# Side-chain replacements in a minibinder against an Oscillospiraceae protein

The target is the large polyvalent protein associated domain-containing protein from Oscillospiraceae, possibly a single domain of it.

Target sequence: MKFTPEQKEILCSMLEHRRFPVVRFELHREDDPKHWKIERNYIYMTAPADSDELVAARSEALCTLMEQGVIFIDYTIHTWVQGDYDVYYHSKLYENLCHTMLQQANSPQTEYDLPYMRKGYVSFTPVFLRRLPRQQDPYESQHAE

Starting minibinder sequence: QKISERLLKRILLMIKHLRAQNGEDDDDDDELFEAIKKSDQPIEDIEKILDTNPVMFAGIRAFLKLLQ

Here is the predicted structure of the unmutated complex.
Amino acid sequence: MKFTPEQKEILCSMLEHRRFPVVRFELHREDDPKHWKIERNYIYMTAPADSDELVAARSEALCTLMEQGVIFIDYTIHTWVQGDYDVYYHSKLYENLCHTMLQQANSPQTEYDLPYMRKGYVSFTPVFLRRLPRQQDPYESQHAE
Amino acid sequence: QKISERLLKRILLMIKHLRAQNGEDDDDDDELFEAIKKSDQPIEDIEKILDTNPVMFAGIRAFLKLLQ
Repeated sequence: MKFTPEQKEILCSMLEHRRFPVVRFELHREDDPKHWKIERNYIYMTAPADSDELVAARSEALCTLMEQGVIFIDYTIHTWVQGDYDVYYHSKLYENLCHTMLQQANSPQTEYDLPYMRKGYVSFTPVFLRRLPRQQDPYESQHAE
Repeated sequence: QKISERLLKRILLMIKHLRAQNGEDDDDDDELFEAIKKSDQPIEDIEKILDTNPVMFAGIRAFLKLLQ
């Protein structure tokens, strides 16, 4: 199977870390917990200044890998490793989301009033894990691609 | 720096929900927020709250700097 550079980056991170943090930006209404939408999904950042183009390419890579059954993202987590999401809170993307919502305070009634950063982890699917070489000897990294 | 009553309420709402989302809400928050709404220096009072979790509140702090 041939992978793009962003897909290779994601797969390499999964092999090294078992899982890694991603986020989804949501917009909510304070007075109606059923009224919310996804503003931007499948966000993977490694530095707060990551460009919008890099983040978009990574989002496409995540989406493609999920469609292929290689990875899944669990957005239902209730606990996380301290520091895993610091890059997202410090990002320009999140700053802009917060600024937009706060600037709406001086405007007529809007549909959404709360930004929400939904925390998630990317993992390999069980089906894909069974396809990984279980019999790899210690010299797997020497295998020519 | 002057801050509209509507903007102040929105900032306090975001603080409350961020704290709740992270399991850090406090029974005293509503009383504190009502005191801040009546404060002579609400921006200074908000900044003290933001200092309790600089990471979680980074977006709000960045917005306050734009008001300067």

All structures and effects on binding described here are computational predictions, not measurements.

## 1. Arg6Lys

Arg6Lys, in the binder's first helix, leaves predicted affinity about the same. Arginine hydrogen-bonds to the target backbone at Ala105 and Ser107, whereas lysine only rests against Ala105. Those bonds therefore appear dispensable, and the starting design remains the current lead.

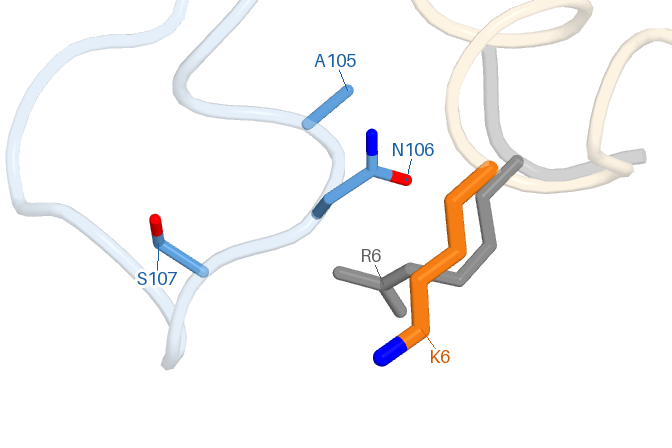
Arg6Lys beside target Ala105, Asn106 and Ser107, with the old side chain gray, the new one orange and target residues blue. In every panel, a dashed line is a polar contact in that particular model; the discussion ignores those that don't recur across predictions.

## 2. Ser4Thr

With Ser4Thr, in the binder's N-terminal loop, predicted affinity rises sharply, and this candidate becomes the current lead. Threonine keeps the hydrogen bond to target Asn106 and, with its extra methyl group, also fits against that residue. Binder Arg10 gains a hydrogen bond to the backbone of target Asp113. A snugger fit may help in this background, though these modest changes hardly explain so large a gain.

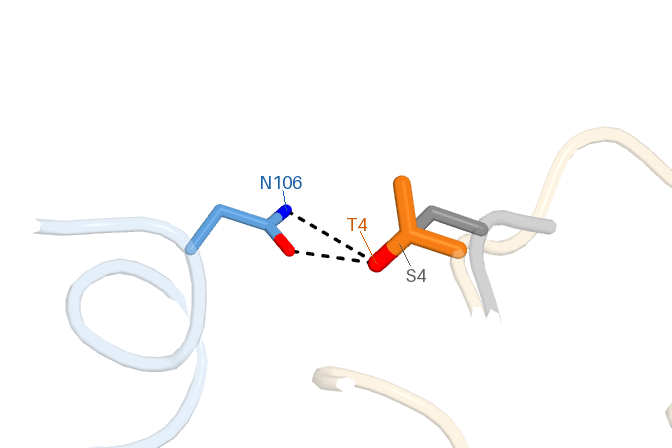
Ser4Thr next to target Asn106.

## 3. Arg10Val

Arg10Val makes predicted affinity fall steeply and is discarded. From the first helix, arginine hydrogen-bonds to the target backbone at Met101 and Asp113 and lies against Leu102, Ala105 and Asp113. Valine reaches only Ala105. The site probably needs a long side chain that can donate hydrogen bonds to backbone carbonyls.

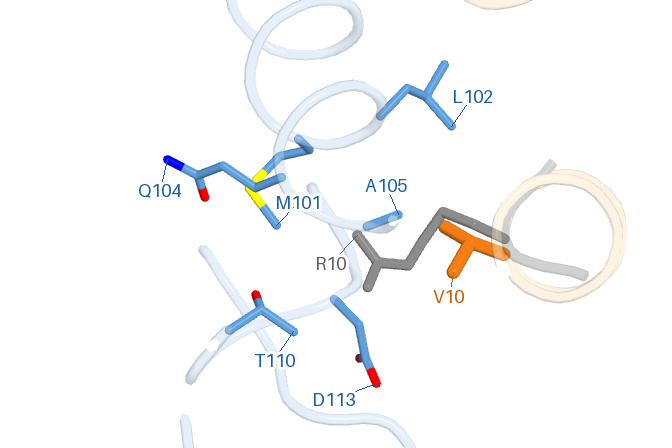
Arg10Val among target Met101, Leu102, Ala105 and Asp113.

## 4. Phe63Leu

For Phe63Leu, in the binder's fourth helix, the result is a large fall in predicted affinity, so the current lead stands. Leucine retains the contacts with target His99 and Leu102 and adds Cys98. Elsewhere, however, binder Thr4 separates from target Asn106, and binder Leu7 from target Ala105. The flat aromatic ring may seat the whole binder in a way that leucine cannot.

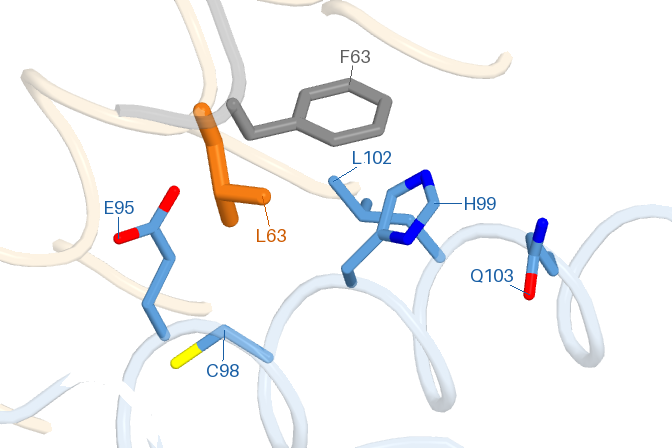
Phe63Leu facing target Cys98, His99 and Leu102.

## 5. Leu18Tyr/Val55Leu

Under Leu18Tyr/Val55Leu, predicted affinity falls sharply, and neither replacement is kept. In the first helix, Leu18 only grazes target Tyr89 and Tyr94, while tyrosine hydrogen-bonds to the backbone of target Pro115. At loop position 55, leucine keeps valine's contacts with target Asp86 and Tyr89 and adds His90. Binder Arg10 loses target Leu102, and binder Asn22 loses its bond to target Lys119. Added bulk may displace these neighbours, but either replacement could be responsible.

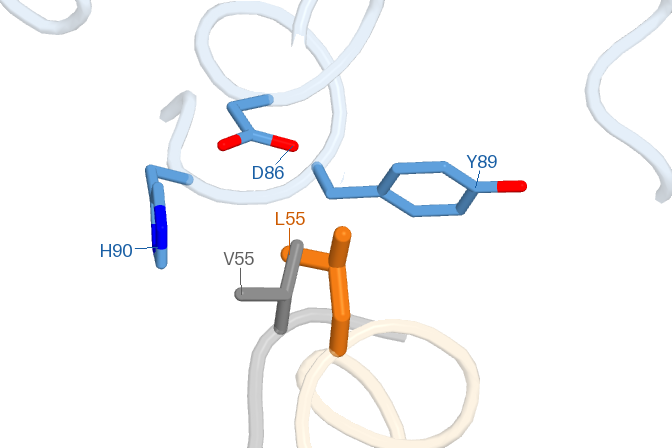
Val55Leu with target Asp86, Tyr89 and His90.

## 6. Gln21Leu

Gln21Leu brings a large fall in predicted affinity and is set aside. Glutamine, late in the first helix, leans on target Tyr116 and hydrogen-bonds to the backbone of target Met117. Leucine's side chain cannot form such a bond, which suggests that the amide matters. The candidate cannot be placed reliably on the target, however, so the structural cause is uncertain.

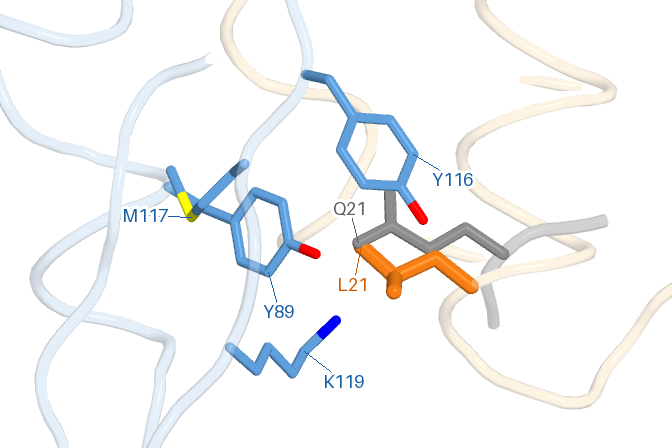
Gln21Leu near target Tyr116, Met117 and Lys119.

## 7. Val55Thr/Met56Ile

With Val55Thr/Met56Ile, predicted affinity rises, and both loop replacements enter the current lead. Threonine, close to valine in shape, preserves the contacts with target Asp86 and Tyr89 and adds a hydrogen bond to target His90. Isoleucine settles against target Tyr89, which methionine only brushes. A hydroxyl beside histidine and a branched hydrocarbon against tyrosine are both plausible gains, but their contributions cannot be separated.

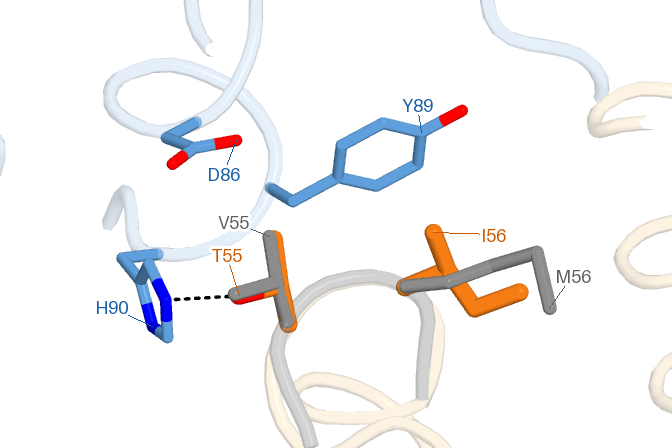
Val55Thr/Met56Ile beside target Asp86, Tyr89 and His90.

## 8. Asn22Lys/Gly59Val

Asn22Lys/Gly59Val causes predicted affinity to fall steeply, and the pair is dropped. In the first helix, Asn22 hydrogen-bonds to target Tyr89, whereas lysine finds no lasting partner. In the fourth, valine fills space that glycine leaves open, meeting target Tyr94, Glu95 and Cys98 while its backbone bonds to target His99. The hydrogen bonds from binder Arg10 to target Asp113 and binder Thr55 to target His90 disappear. The cause could be the missing asparagine, a poorly accommodated valine, or both.

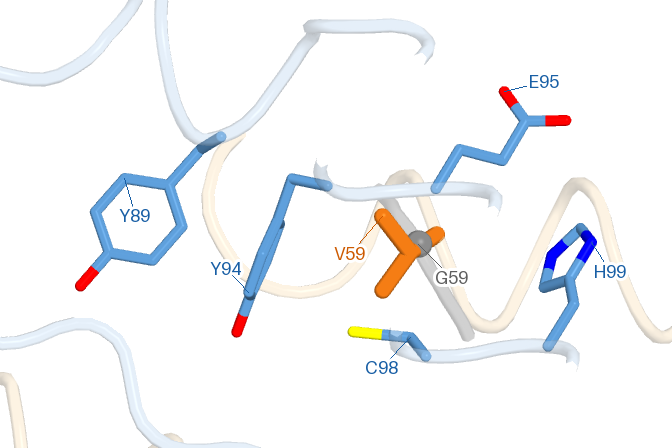
Gly59Val facing target Tyr94, Glu95, Cys98 and His99.

## 9. Leu13Lys

After Leu13Lys, in the first helix, predicted affinity falls, and leucine is retained. Leucine touches target Glu30 and Leu114. Lysine forms a salt bridge with Glu30 but gives up Leu114, and binder Arg10 loses its bond to the backbone of target Asp113. The charge pair apparently fails to repay the lost hydrophobic contact, perhaps because charged groups must shed water to meet.

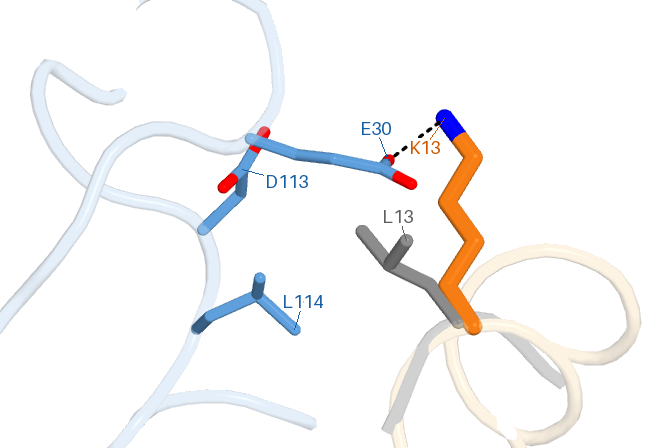
Leu13Lys with target Glu30, Asp113 and Leu114.

## 10. Gly59Pro

Gly59Pro produces a rise in predicted affinity and is carried forward. Glycine scarcely reaches the target, whereas the proline ring nestles against target Tyr94, Glu95 and Cys98. The binder backbone at positions 59 and 63 also gains hydrogen bonds to target His99. These additions, perhaps aided by proline's rigidity, seem to outweigh binder Arg10 losing its bond to target Asp113 and binder Leu66 leaving target His99. Valine makes similar contacts in candidate 8, which casts suspicion on Asn22Lys there without isolating it.

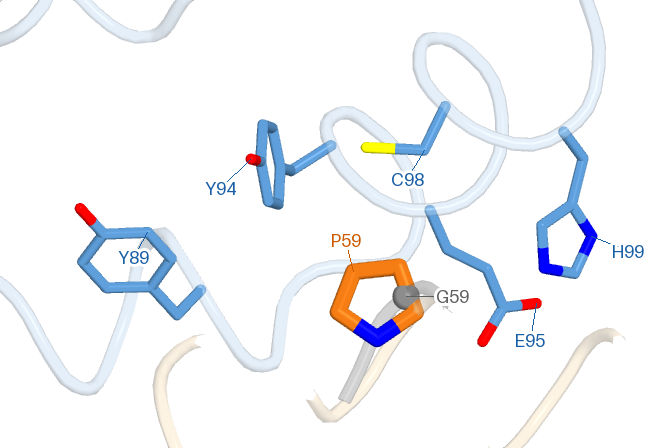
Gly59Pro facing target Tyr94, Glu95, Cys98 and His99.

## 11. Ile11Thr

With Ile11Thr, predicted affinity holds steady, and the current lead is unchanged. Both side chains only skim target Leu102, so this first-helix position appears peripheral. Among other shifts, binder Thr55 loses its hydrogen bond to target His90 without evident net cost.

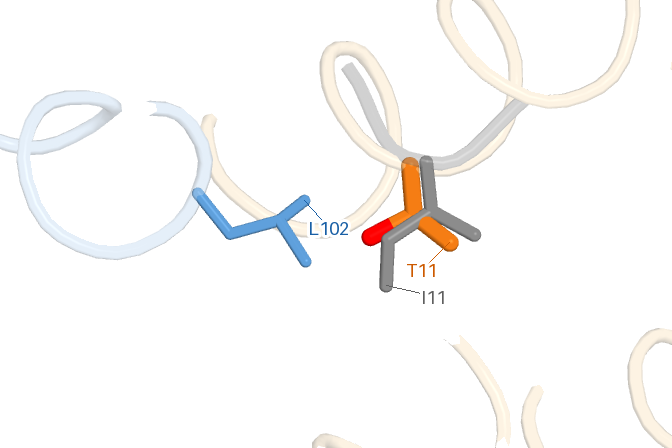
Ile11Thr near target Leu102.

## 12. Gln21Arg/Phe63Leu

For Gln21Arg/Phe63Leu, predicted affinity falls sharply, and the candidate is discarded. Arginine keeps glutamine's contact with target Tyr116 but brings a positive charge close to target Arg118. Leucine still meets target His99 and Leu102 and adds Gln103, yet the backbone bond to His99 is lost. Binder Thr4 and Leu7 lose the same contacts as in candidate 4. Charge repulsion may compound the loss of the ring, although Gln21Arg is not examined alone.

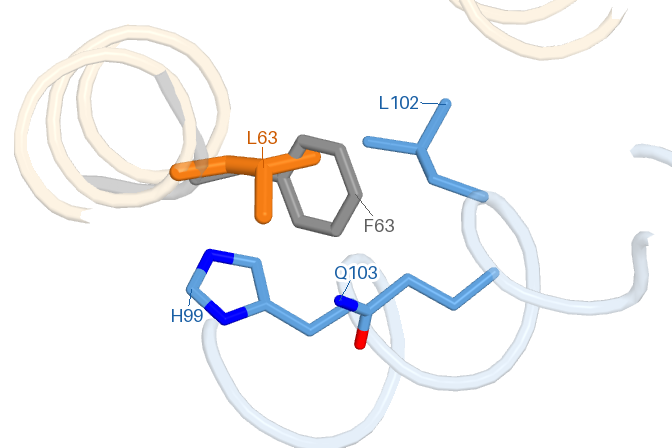
Phe63Leu with target His99, Leu102 and Gln103.

## 13. Ala62Thr

Ala62Thr, in the fourth helix, leaves predicted affinity essentially level and is not adopted. Alanine makes only glancing contact with target Glu95 and His99, while threonine hydrogen-bonds to both and rests on Glu95. The new bonds may simply replace equally good ones with water.

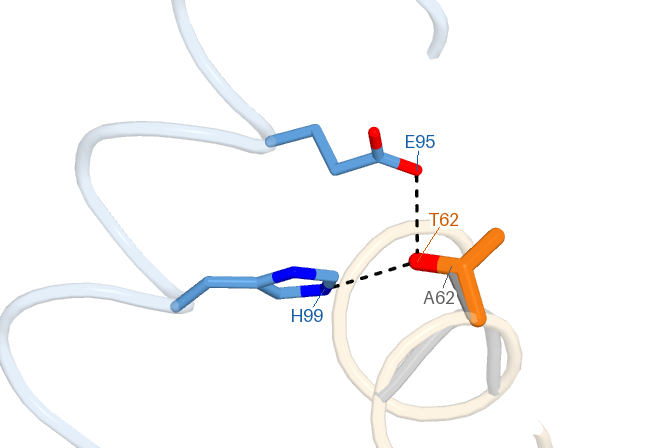
Ala62Thr beside target Glu95 and His99.

## 14. Phe63Leu

When Phe63Leu is made alone in the current lead, which now carries Pro59, predicted affinity falls, and phenylalanine stays. Leucine touches target Cys98 as well as His99 and Leu102, but loses the backbone bond to His99. Despite new contacts by binder Ile11 and Ala58, binder Thr4 and Leu7 again leave target Asn106 and Ala105, respectively. This recurrence supports the inference that the ring helps position the binder's N-terminal end.

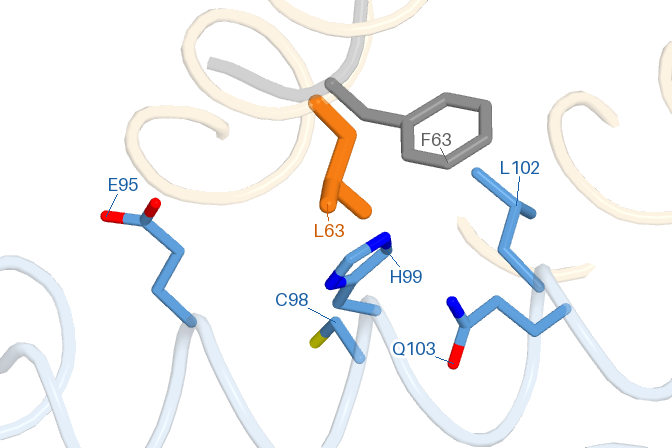
Phe63Leu among target Glu95, Cys98, His99 and Leu102.

## 15. Phe63Tyr

Phe63Tyr has no appreciable effect on predicted affinity, so the current lead stands. Tyrosine preserves the contacts with target His99 and Leu102 and the backbone bond to His99, and also reaches target Gln103. Set beside the leucine candidates, this suggests that the aromatic ring matters and the hydroxyl is merely tolerated.

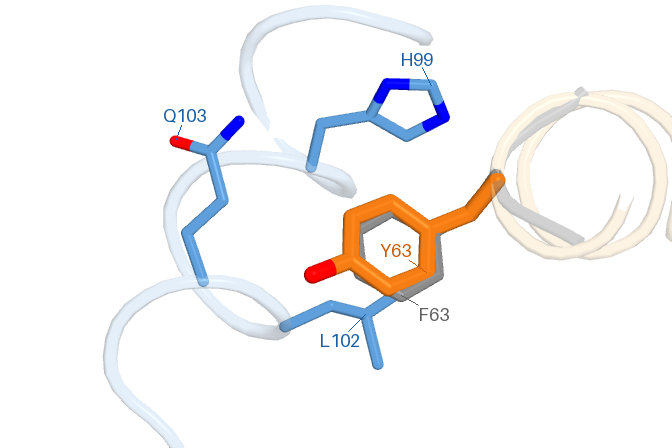
Phe63Tyr with target His99, Leu102 and Gln103.

## 16. Asn22Gly/Ala62Leu

Asn22Gly/Ala62Leu leads to a large fall in predicted affinity and is not kept. Glycine removes asparagine's hydrogen bonds to target Tyr89 and Lys119 and may loosen the helix. Leucine engages target Glu95 more fully than alanine does. Binder His17 and Gln21 gain bonds to the backbone of target Pro115, while binder Thr4 and Arg6 leave target Asn106. Both candidates lacking Asn22 fare poorly, which implicates that residue, but each carries a second replacement.

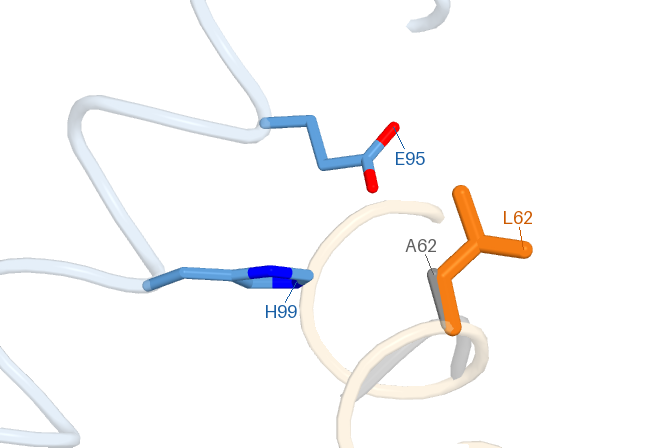
Ala62Leu beside target Glu95 and His99.

## 17. Thr4Ser

With the reversion Thr4Ser, predicted affinity is about unchanged, and threonine remains. Serine loses the hydrogen bond and close fit to target Asn106, and binder Arg6 also slips from that residue. The contacts do not explain the contrast with candidate 2, though the later replacements may have reduced the binder's dependence on this loop.

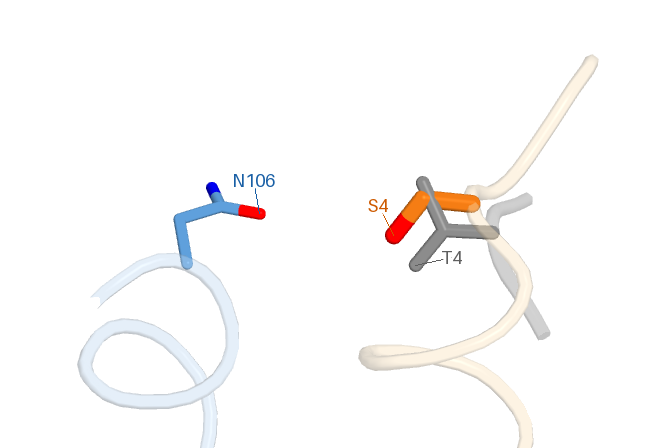
Thr4Ser next to target Asn106.

## 18. Met14Asn

Met14Asn makes predicted affinity fall and is set aside. Methionine extends from the first helix to target Cys98, Leu102 and Pro115, whereas the shorter, polar asparagine has only marginal contacts. Contacts with target Asn106 and His90 also diminish. This largely nonpolar patch probably calls for a long hydrophobic side chain.

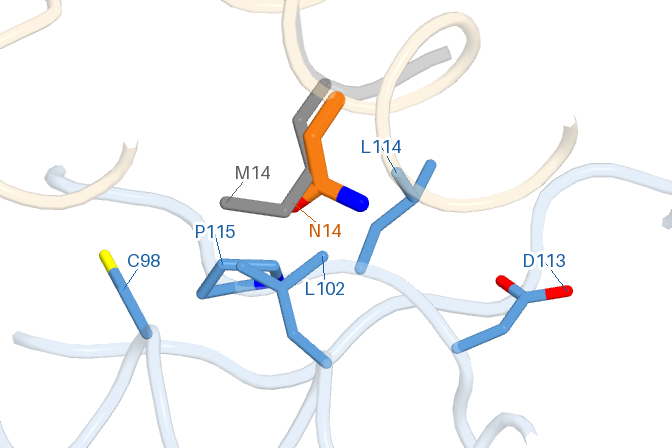
Met14Asn among target Cys98, Leu102 and Pro115.

## The final design and what the target favors

The best design is candidate 10, carrying Ser4Thr/Val55Thr/Met56Ile/Gly59Pro. Its predicted affinity is far above that of the starting design, and its interface is modelled with confidence.

Final sequence: QKITERLLKRILLMIKHLRAQNGEDDDDDDELFEAIKKSDQPIEDIEKILDTNPTIFAPIRAFLKLLQ

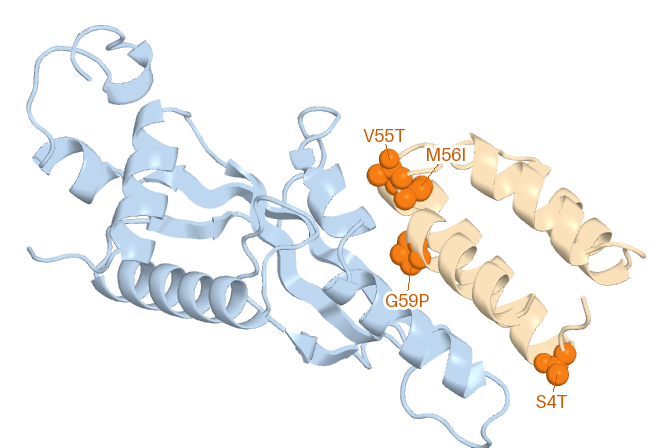
The final complex, with the target pale blue, the binder pale orange and side chains that differ from the start as orange spheres.

Along the binder's first helix, the predictions favor Arg10 for reaching the target backbone, hydrophobic Leu13 against target Leu114, and Met14 against target Cys98, Leu102 and Pro115. They also favor neutral amides at binder positions 21 and 22, though the evidence for Asn22 comes only from paired replacements.

Toward the binder's C-terminus, they favor Thr55 and Ile56 together near target Tyr89 and His90, proline at position 59, and an aromatic ring at position 63 against target His99 and Leu102. Threonine at binder position 4 helps greatly at first but matters little in the final background, and positions 6, 11 and 62 tolerate the single replacements examined.

The predictions argue against a short nonpolar side chain at binder position 10, lysine at 13, a small polar residue at 14, and leucine at 21 or 63. They also caution against adding bulk at 18 and 55 together, and against giving up an established hydrophobic contact for a salt bridge.